Client: What is the target, and where does the binder sit on it?

Consultant: It is a DUF7352 domain-containing protein from Listeriaceae, possibly just one domain of it. The modelled site covers several strands and nearby loops, including the amino terminus.

Client: The target sequence is: MNWKIYKYELEIKDSQTIDVPAESVVLSIKNQHEKPVLYVLSDLDCERKGYIRIECRGTGHPCTGTEPFEIVETVLLDDGNLVFHFFTHRMPIPYRQSIS

The starting binder, a nanobody, is: QVQLVETGGGSVQAGDSLTLSCAASERIDSFYVMGWYRQVPGKEREPVAALIIRLNRTNYADSVEGRFTISRDNAKNTMYLRMSSLKPEDTAVYYCAAISVTEEMTLLRYWGQGTQVTVSS

The predicted pose of the binder on its target:
């Protein structure tokens, strides 16, 4: 098991997905240099892949398709003039199903 | 500085059971991952079992699945490895390890000093 943290720049849009190893844990979404960044802890020994679904809404906009997400992170941009709420789950959805 | 201390190692016969403990100087639920590794002299350290704390999920090496169980007691800040049906090939130094993540998204990895497990045929 070889765990490392990766970061992924996010777009400001209603929905997006990020491809990651299936053995991953979403850590947070933070502002880095005026960009929303997703931080993920991944096991690099895992060759199976999955994806993280991320929803984004501005303050006061309808929150359709955002529940029941496990993680909500608010990112302040443009010196706090822009406020975005990101919604995601703690673990990725695997691309392939394992028979268990 | 996080400290991990393994206890419970010893010498046993094949087929016996043994439980290892890993006492942490910090709360277990502050870590993202905890686990057990083992090392035979002259070989690389290999993973045995992992507890993905934030997902409440366990993983095992193929060689120990069905025989070993990883667990935790948050009140005692302790992780356990219950080893059943021990074999001579389980003889190794067993290490506990932990992964935490800072607010700055820096990964920190901690190791214990290890405890010897010896299984005689």
């Amino acid at each position: 098991m070889n765990w490392k943290i990766y970061k992924y720049e996010l777009e400001i849009k209603d929905s997006q997905t990020i491809d990651v190893p299936a053995e991953s844990v979403v850590l947070s979404i933070k502002n880095q240099h005026e960009k929303p960044v997703l931080y993920v802890l991944s096991d690099l020994d895992c060759e199976r892949k999955g994806y993280i679904r991320i929803e984004c809404r501005g303050t006061g906009h309808p929150c359709t398709g955002t529940e029941p997400f496990e993680i909500v992170e608010t990112v302040l941009l443009d010196d706090g003039n822009l406020v975005f709420h990101f919604f995601t789950h703690r673990m990725p959805i695997p691309y392939r199903q394992s028979i268990s | 500085q996080v400290q991990l201390v393994e206890t419970g190692g010893g010498s046993v016969q094949a087929g016996d059971s043994l439980t290892l403990s890993c006492a942490a100087s910090e709360r277990i639920d502050s870590f993202y991952v905890m686990g057990w590794y083992r090392q035979v002299p002259g070989k690389e350290r290999e993973p045995v079992a992992a507890l993905i704390i934030r997902l409440n999920r366990t993983n095992y090496a193929d060689s120990v699945e069905g025989r070993f169980t990883i667990s935790r007691d948050n009140a005692k800040n302790t992780m356990y490895l219950r080893m059943s049906s021990l074999k001579p090939e389980d003889t190794a130094v067993y290490y506990c390890a932990a992964i935490s993540v800072t607010e700055e998204m820096t990964l920190l990895r901690y190791w214990g000093q290890g405890t010897q497990v010896t299984v005689s045929s």

Consultant: Numbering runs sequentially along each chain, not by an antibody scheme. Every structure and binding verdict here comes from computation, not measurement.

Client: If the variant with p.Tyr32Arg and p.Ile52Phe were made, would it lose grip on the target?

Consultant: Yes, its grip is predicted to loosen. In the starting binder, Tyr32 in CDR1 lies against the target's Val25, Leu27 and Leu41, and Ile52 in CDR2 against target Trp3. The variant cannot be placed reliably. Arginine may suit that greasy patch poorly, or phenylalanine may be too bulky. The start remains the working design.

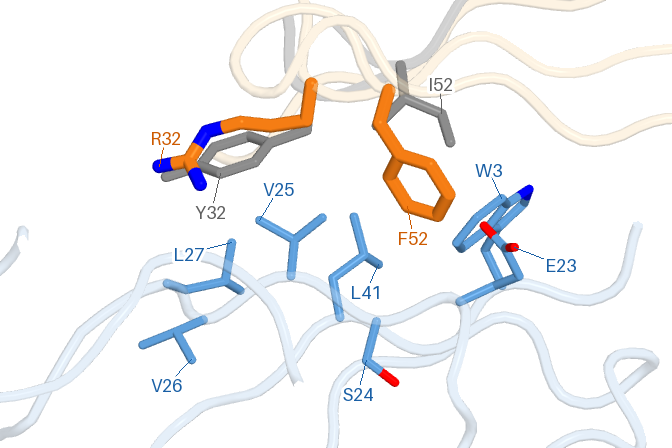
Replacements p.Tyr32Arg and p.Ile52Phe near target Trp3, Val25, Leu27 and Leu41, with old side chains gray, new ones orange and target residues blue. These views use one predicted model apiece and draw its polar contacts as dashes; the discussion ignores those that don't recur across predictions.

Client: Is binding lost with p.Met105Trp and p.Thr106Val?

Consultant: Yes, predicted binding declines sharply, so both are dropped. In CDR3, Met105 rests on the target's Leu27, Lys30 and Tyr39, while Thr106 only grazes target Ile5. A rigid indole may not fit where flexible methionine does, but the variant's pose is uncertain and neither replacement is isolated.

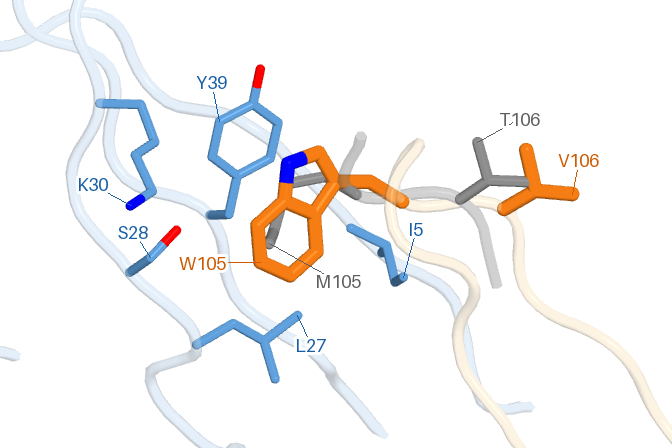
Replacements p.Met105Trp and p.Thr106Val near target Ile5, Leu27, Lys30 and Tyr39.

Client: p.Leu55Pro: keep or toss, binding-wise?

Consultant: Keep; predicted binding improves. Leu55 in CDR2 touches the target's Val25, Arg90 and Met91, whereas proline touches only Met91. However, binder Ile52 now reaches Met91 too, and binder Asn59 hydrogen-bonds to target Glu23. Proline restricts the backbone and may settle the loop so that its neighbours fit better. It joins the working design.

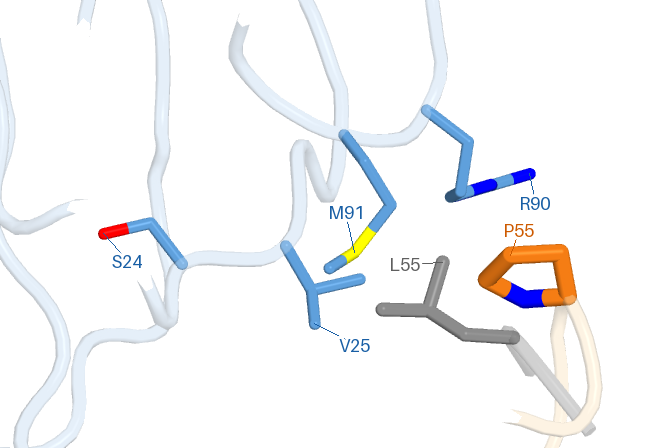
Replacement p.Leu55Pro beside target Val25, Arg90 and Met91.

Client: What is the expected binding outcome of p.Glu103Asp?

Consultant: Probably unchanged binding. Either acid at this CDR3 position merely brushes target Lys30, so shortening the side chain seems to cost little. Glu103 stays.

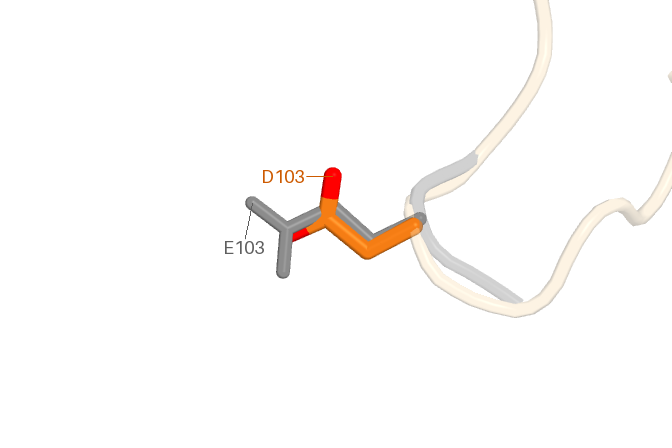
Replacement p.Glu103Asp, with no target residue near enough to draw.

Client: How does p.Gly35Pro change affinity for the target?

Consultant: It is predicted to lower it. Gly35 in CDR1 has no lasting target contact, and proline only skims target Met1. Binder Pro55 and Leu107 even gain contacts, with target Arg90 and Lys4 respectively, so the contacts don't explain the decline. Proline may strain the nanobody's own backbone here. Glycine stays.

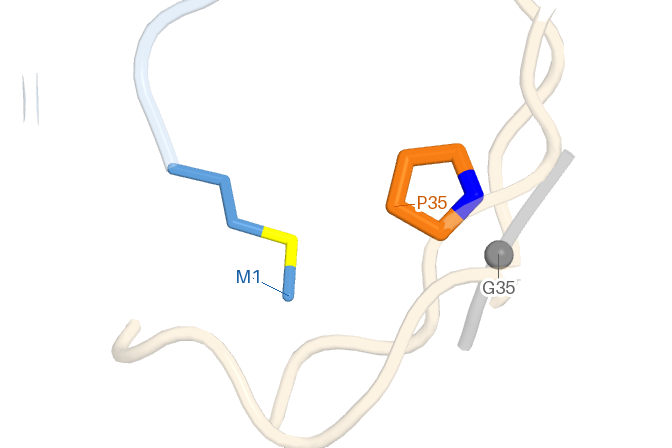
Replacement p.Gly35Pro near target Met1.

Client: How would binding shift if the binder took on p.Arg57Ile?

Consultant: It is not expected to shift. Arg57 in CDR2 forms a salt bridge with target Glu23 and leans on target Met91, but also sits near the target's positive Arg48. Isoleucine makes no steady contact, so losing attraction and repulsion together may roughly cancel. The working design keeps arginine.

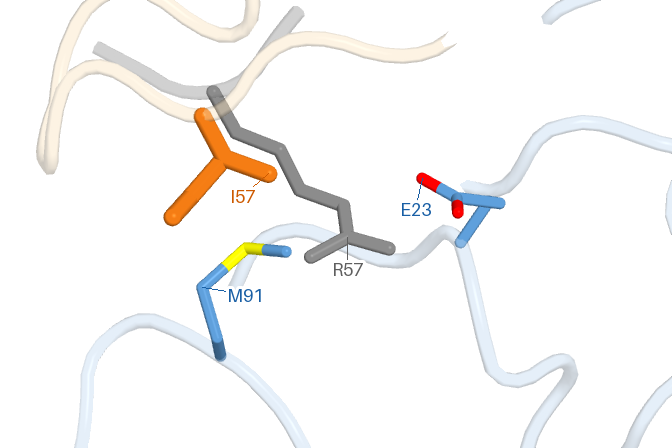
Replacement p.Arg57Ile near target Glu23 and Met91.

Client: Would a variant with p.Arg57Ser and p.Met105Gly lose grip?

Consultant: Yes, its modelled grip loosens. Ser57 still touches target Met91 but lacks the salt bridge. Gly105 gives up the target's Leu27, Lys30 and Tyr39 and scarcely reaches its Ile5. Binder Asn59 also switches its hydrogen bond from target Glu23 to Arg48. Since losing Arg57 is tolerated with isoleucine, the missing methionine is the likelier cause, though that is an inference. Neither replacement is kept.

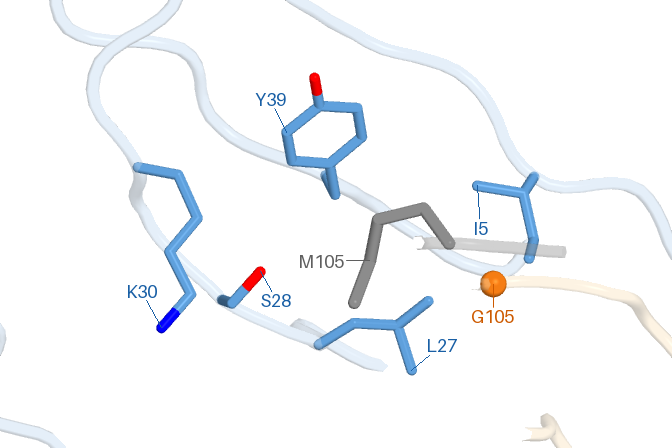
Replacement p.Met105Gly near target Ile5, Leu27, Lys30 and Tyr39.

Client: Is binding lost with p.Arg109Glu?

Consultant: No, the prediction is a gain. Arg109 in CDR3 hydrogen-bonds to the backbone of target Trp3; glutamate instead lies against target Met1. The binder's Ala97, Ile99 and Trp111 also close around Met1, while its Ala50 lets go. An acid may suit the target's positive amino terminus better, helping that methionine nestle among nonpolar side chains. Glu109 enters the working design.

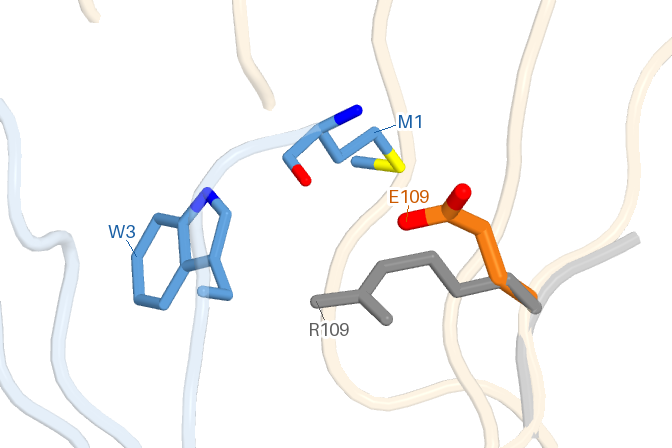
Replacement p.Arg109Glu beside target Met1 and Trp3.

Client: p.Tyr32Glu with p.Arg57His: keep or toss?

Consultant: Keep both; computed binding improves. Glu32 touches the target's Leu27 and Leu41 as tyrosine does. His57 retains contact with target Glu23 and Met91, trades the salt bridge for a hydrogen bond to Glu23, and removes the like-charge pairing with target Arg48. Binder Asn59 now rests against Glu23 without its hydrogen bond. A mostly neutral histidine may preserve the useful contacts without the repulsion, but the credit belongs to the pair.

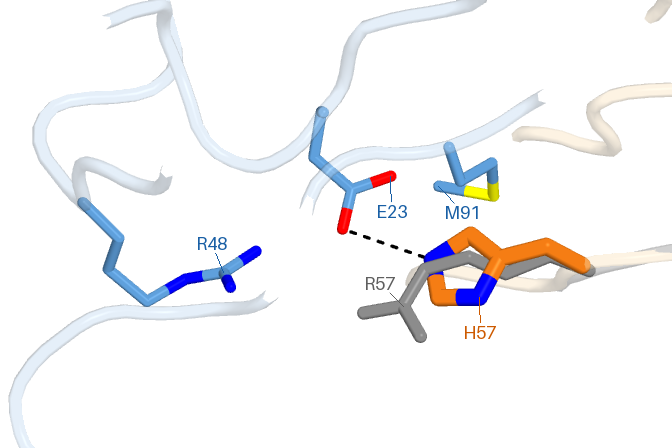
Replacement p.Arg57His among target Glu23, Arg48 and Met91.

Client: What binding outcome is expected from p.Thr106Pro?

Consultant: Diminished binding is expected. Threonine's faint contact with target Ile5 disappears, as does a hydrogen bond that binder Glu109 makes to the backbone of target Met1 in the working design. New bonds from binder Glu32 and Arg54 to target Arg90 apparently don't compensate. Proline may bend CDR3 unfavorably, and Thr106 stays.

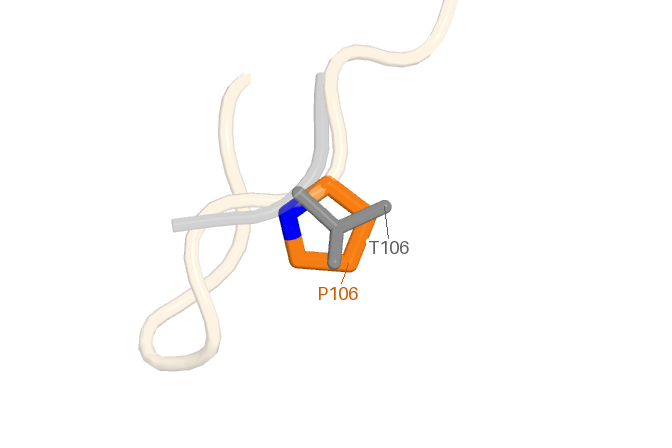
Replacement p.Thr106Pro, with no target residue close enough to show.

Client: How does p.Leu107Ile change affinity?

Consultant: It probably leaves predicted affinity unchanged. Leu107 in CDR3 sits on target Trp3 and Ile5; isoleucine keeps Ile5 and exchanges Trp3 for the target's Lys4 and Leu41. One nonpolar arrangement seems as good as the other, so leucine remains.

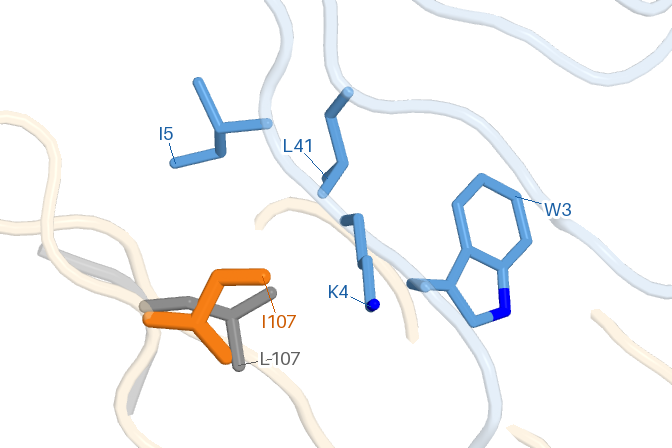
Replacement p.Leu107Ile near target Trp3, Lys4, Ile5 and Leu41.

Client: How would binding shift with p.Asn59Glu?

Consultant: It is predicted to weaken. Asn59 in CDR2 touches target Glu23, so glutamate puts two negative charges side by side. It gains a salt bridge to target Arg48, and binder Glu32 and Arg54 bond to target Arg90, but binder Glu109 loses its hydrogen bond to target Met1. The repulsion and that loss may outweigh the gains. Asn59 stays.

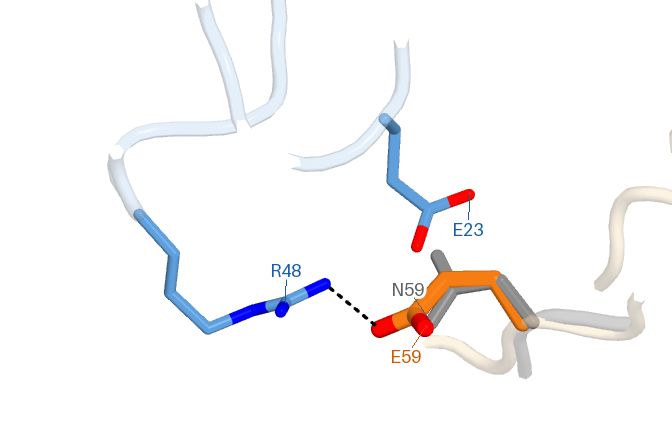
Replacement p.Asn59Glu near target Glu23 and Arg48.

Client: If the p.Pro55Phe variant were made, would it lose grip?

Consultant: Yes, a looser grip is predicted. Phenylalanine keeps proline's contact with target Met91 and adds target Arg90, so lost contact is not the explanation. Proline's compact shape or backbone constraint may matter more than reach, and it stays.

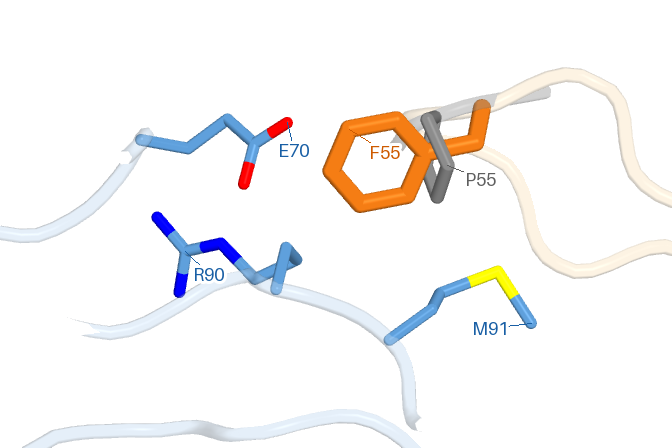
Replacement p.Pro55Phe near target Glu70, Arg90 and Met91.

Client: Is binding lost with p.Ile52Leu and p.His57Ile?

Consultant: Yes, modelled binding declines. Leu52 covers the same target residues as isoleucine: Trp3, Val25 and Met91. Ile57 loses histidine's hold on target Glu23 and Met91, and binder Glu109 loses its hydrogen bond to target Met1. Those losses are plausible causes, but the two replacements cannot be separated. Both are dropped.

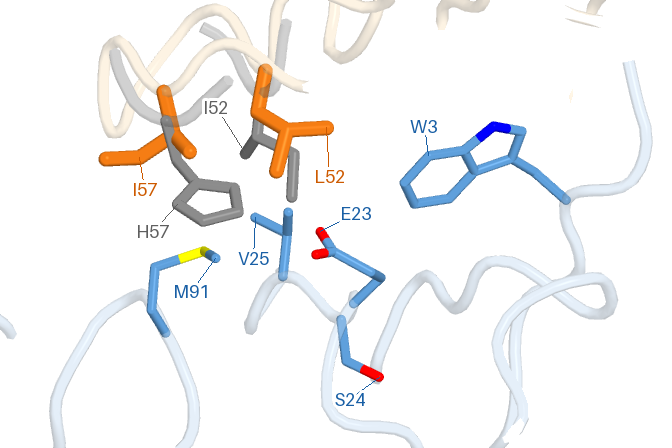
Replacements p.Ile52Leu and p.His57Ile near target Trp3, Glu23, Val25 and Met91.

Client: p.Leu107Arg: keep or toss, binding-wise?

Consultant: Either; predicted binding is essentially unaffected. Arginine preserves leucine's contacts with target Trp3 and Ile5, presumably through its long carbon stem. It adds a hydrogen bond to the Trp3 backbone but brings positive charge near target Lys4, which may offset that. The working design retains leucine.

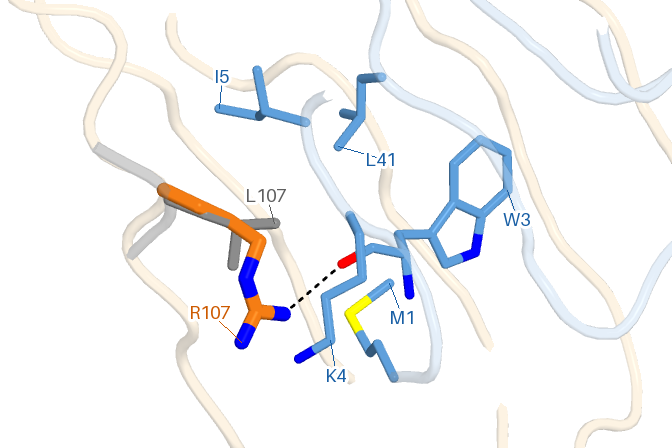
Replacement p.Leu107Arg beside target Trp3, Lys4 and Ile5.

Client: What is the expected outcome of p.Pro55Leu?

Consultant: Weaker binding is expected. Restoring leucine adds target Arg90 to the Met91 contact, but binder Ile52 loses its own contact with Met91. This mirrors the opposite replacement and supports the idea that proline shapes CDR2 usefully. Pro55 stays.

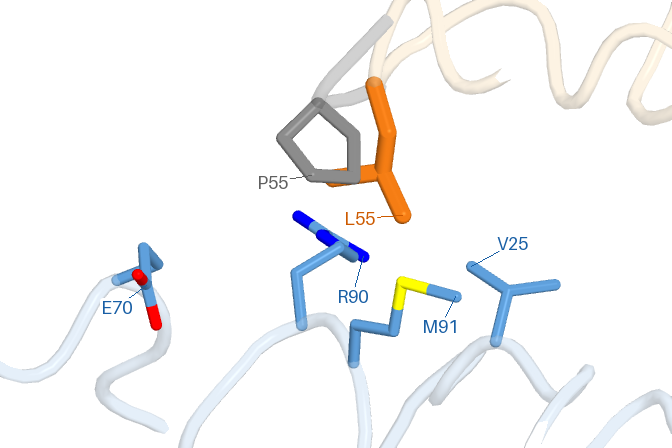
Replacement p.Pro55Leu near target Val25, Arg90 and Met91.

Client: How does p.Ala98Ser change affinity?

Consultant: Computed affinity is about the same. Both side chains at this CDR3 position hardly reach target Met1, and the added hydroxyl finds no evident partner on the target. Ala98 remains.

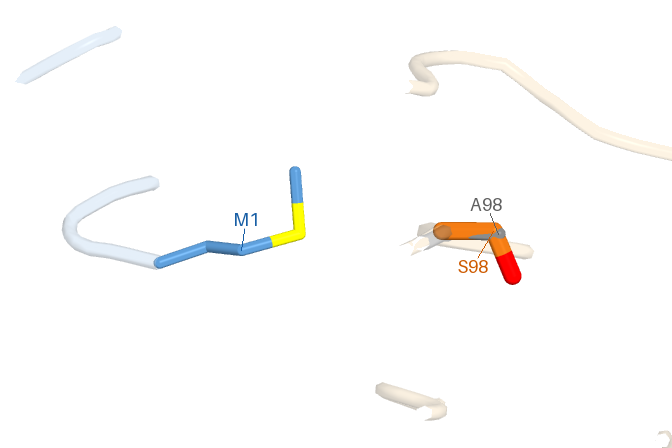
Replacement p.Ala98Ser near target Met1.

Client: Which design comes out best overall?

Consultant: The one carrying p.Tyr32Glu, p.Leu55Pro, p.Arg57His and p.Arg109Glu. Its predicted binding is far better than the start's, and its interface is modelled with confidence. Its sequence is: QVQLVETGGGSVQAGDSLTLSCAASERIDSFEVMGWYRQVPGKEREPVAALIIRPNHTNYADSVEGRFTISRDNAKNTMYLRMSSLKPEDTAVYYCAAISVTEEMTLLEYWGQGTQVTVSS

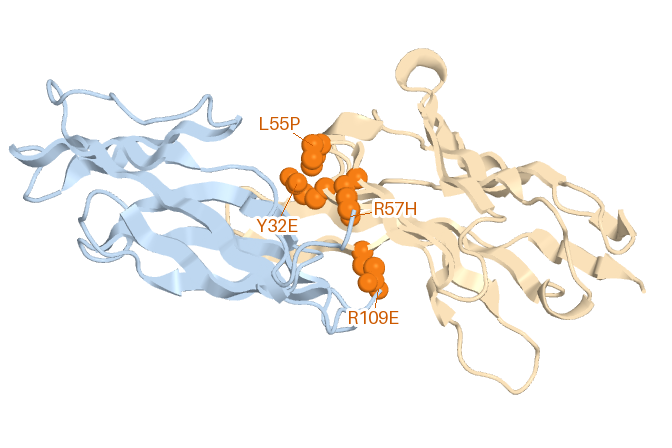
The whole final complex, with the target pale blue, the binder pale orange and side chains that differ from the start as orange spheres.

Client: So what does this target want from a binder?

Consultant: The predictions favor nonpolar cover for its strands. The binder's Val33, Ile52, Ile99 and Leu107 meet target Trp3, its Val101 meets target Ile5 and Leu27, and its flexible Met105 spans target Leu27, Lys30 and Tyr39. Target Met1 is held by the binder's Tyr37, Ala97, Ile99 and Trp111, with glutamate preferred over arginine at binder position 109.

In CDR2, they favor proline at 55 over leucine or phenylalanine, and neutral asparagine over glutamate at 59, next to target Glu23. Histidine at 57 is favored together with glutamate at 32. Binder positions 98 and 103 tolerate the conservative replacements tried, and 107 accepts leucine, isoleucine or arginine.

They disfavor proline at binder positions 35 and 106. Also avoid tryptophan or glycine at 105, Arg32 with Phe52, and Leu52 with Ile57, bearing in mind that these warnings come only from paired replacements.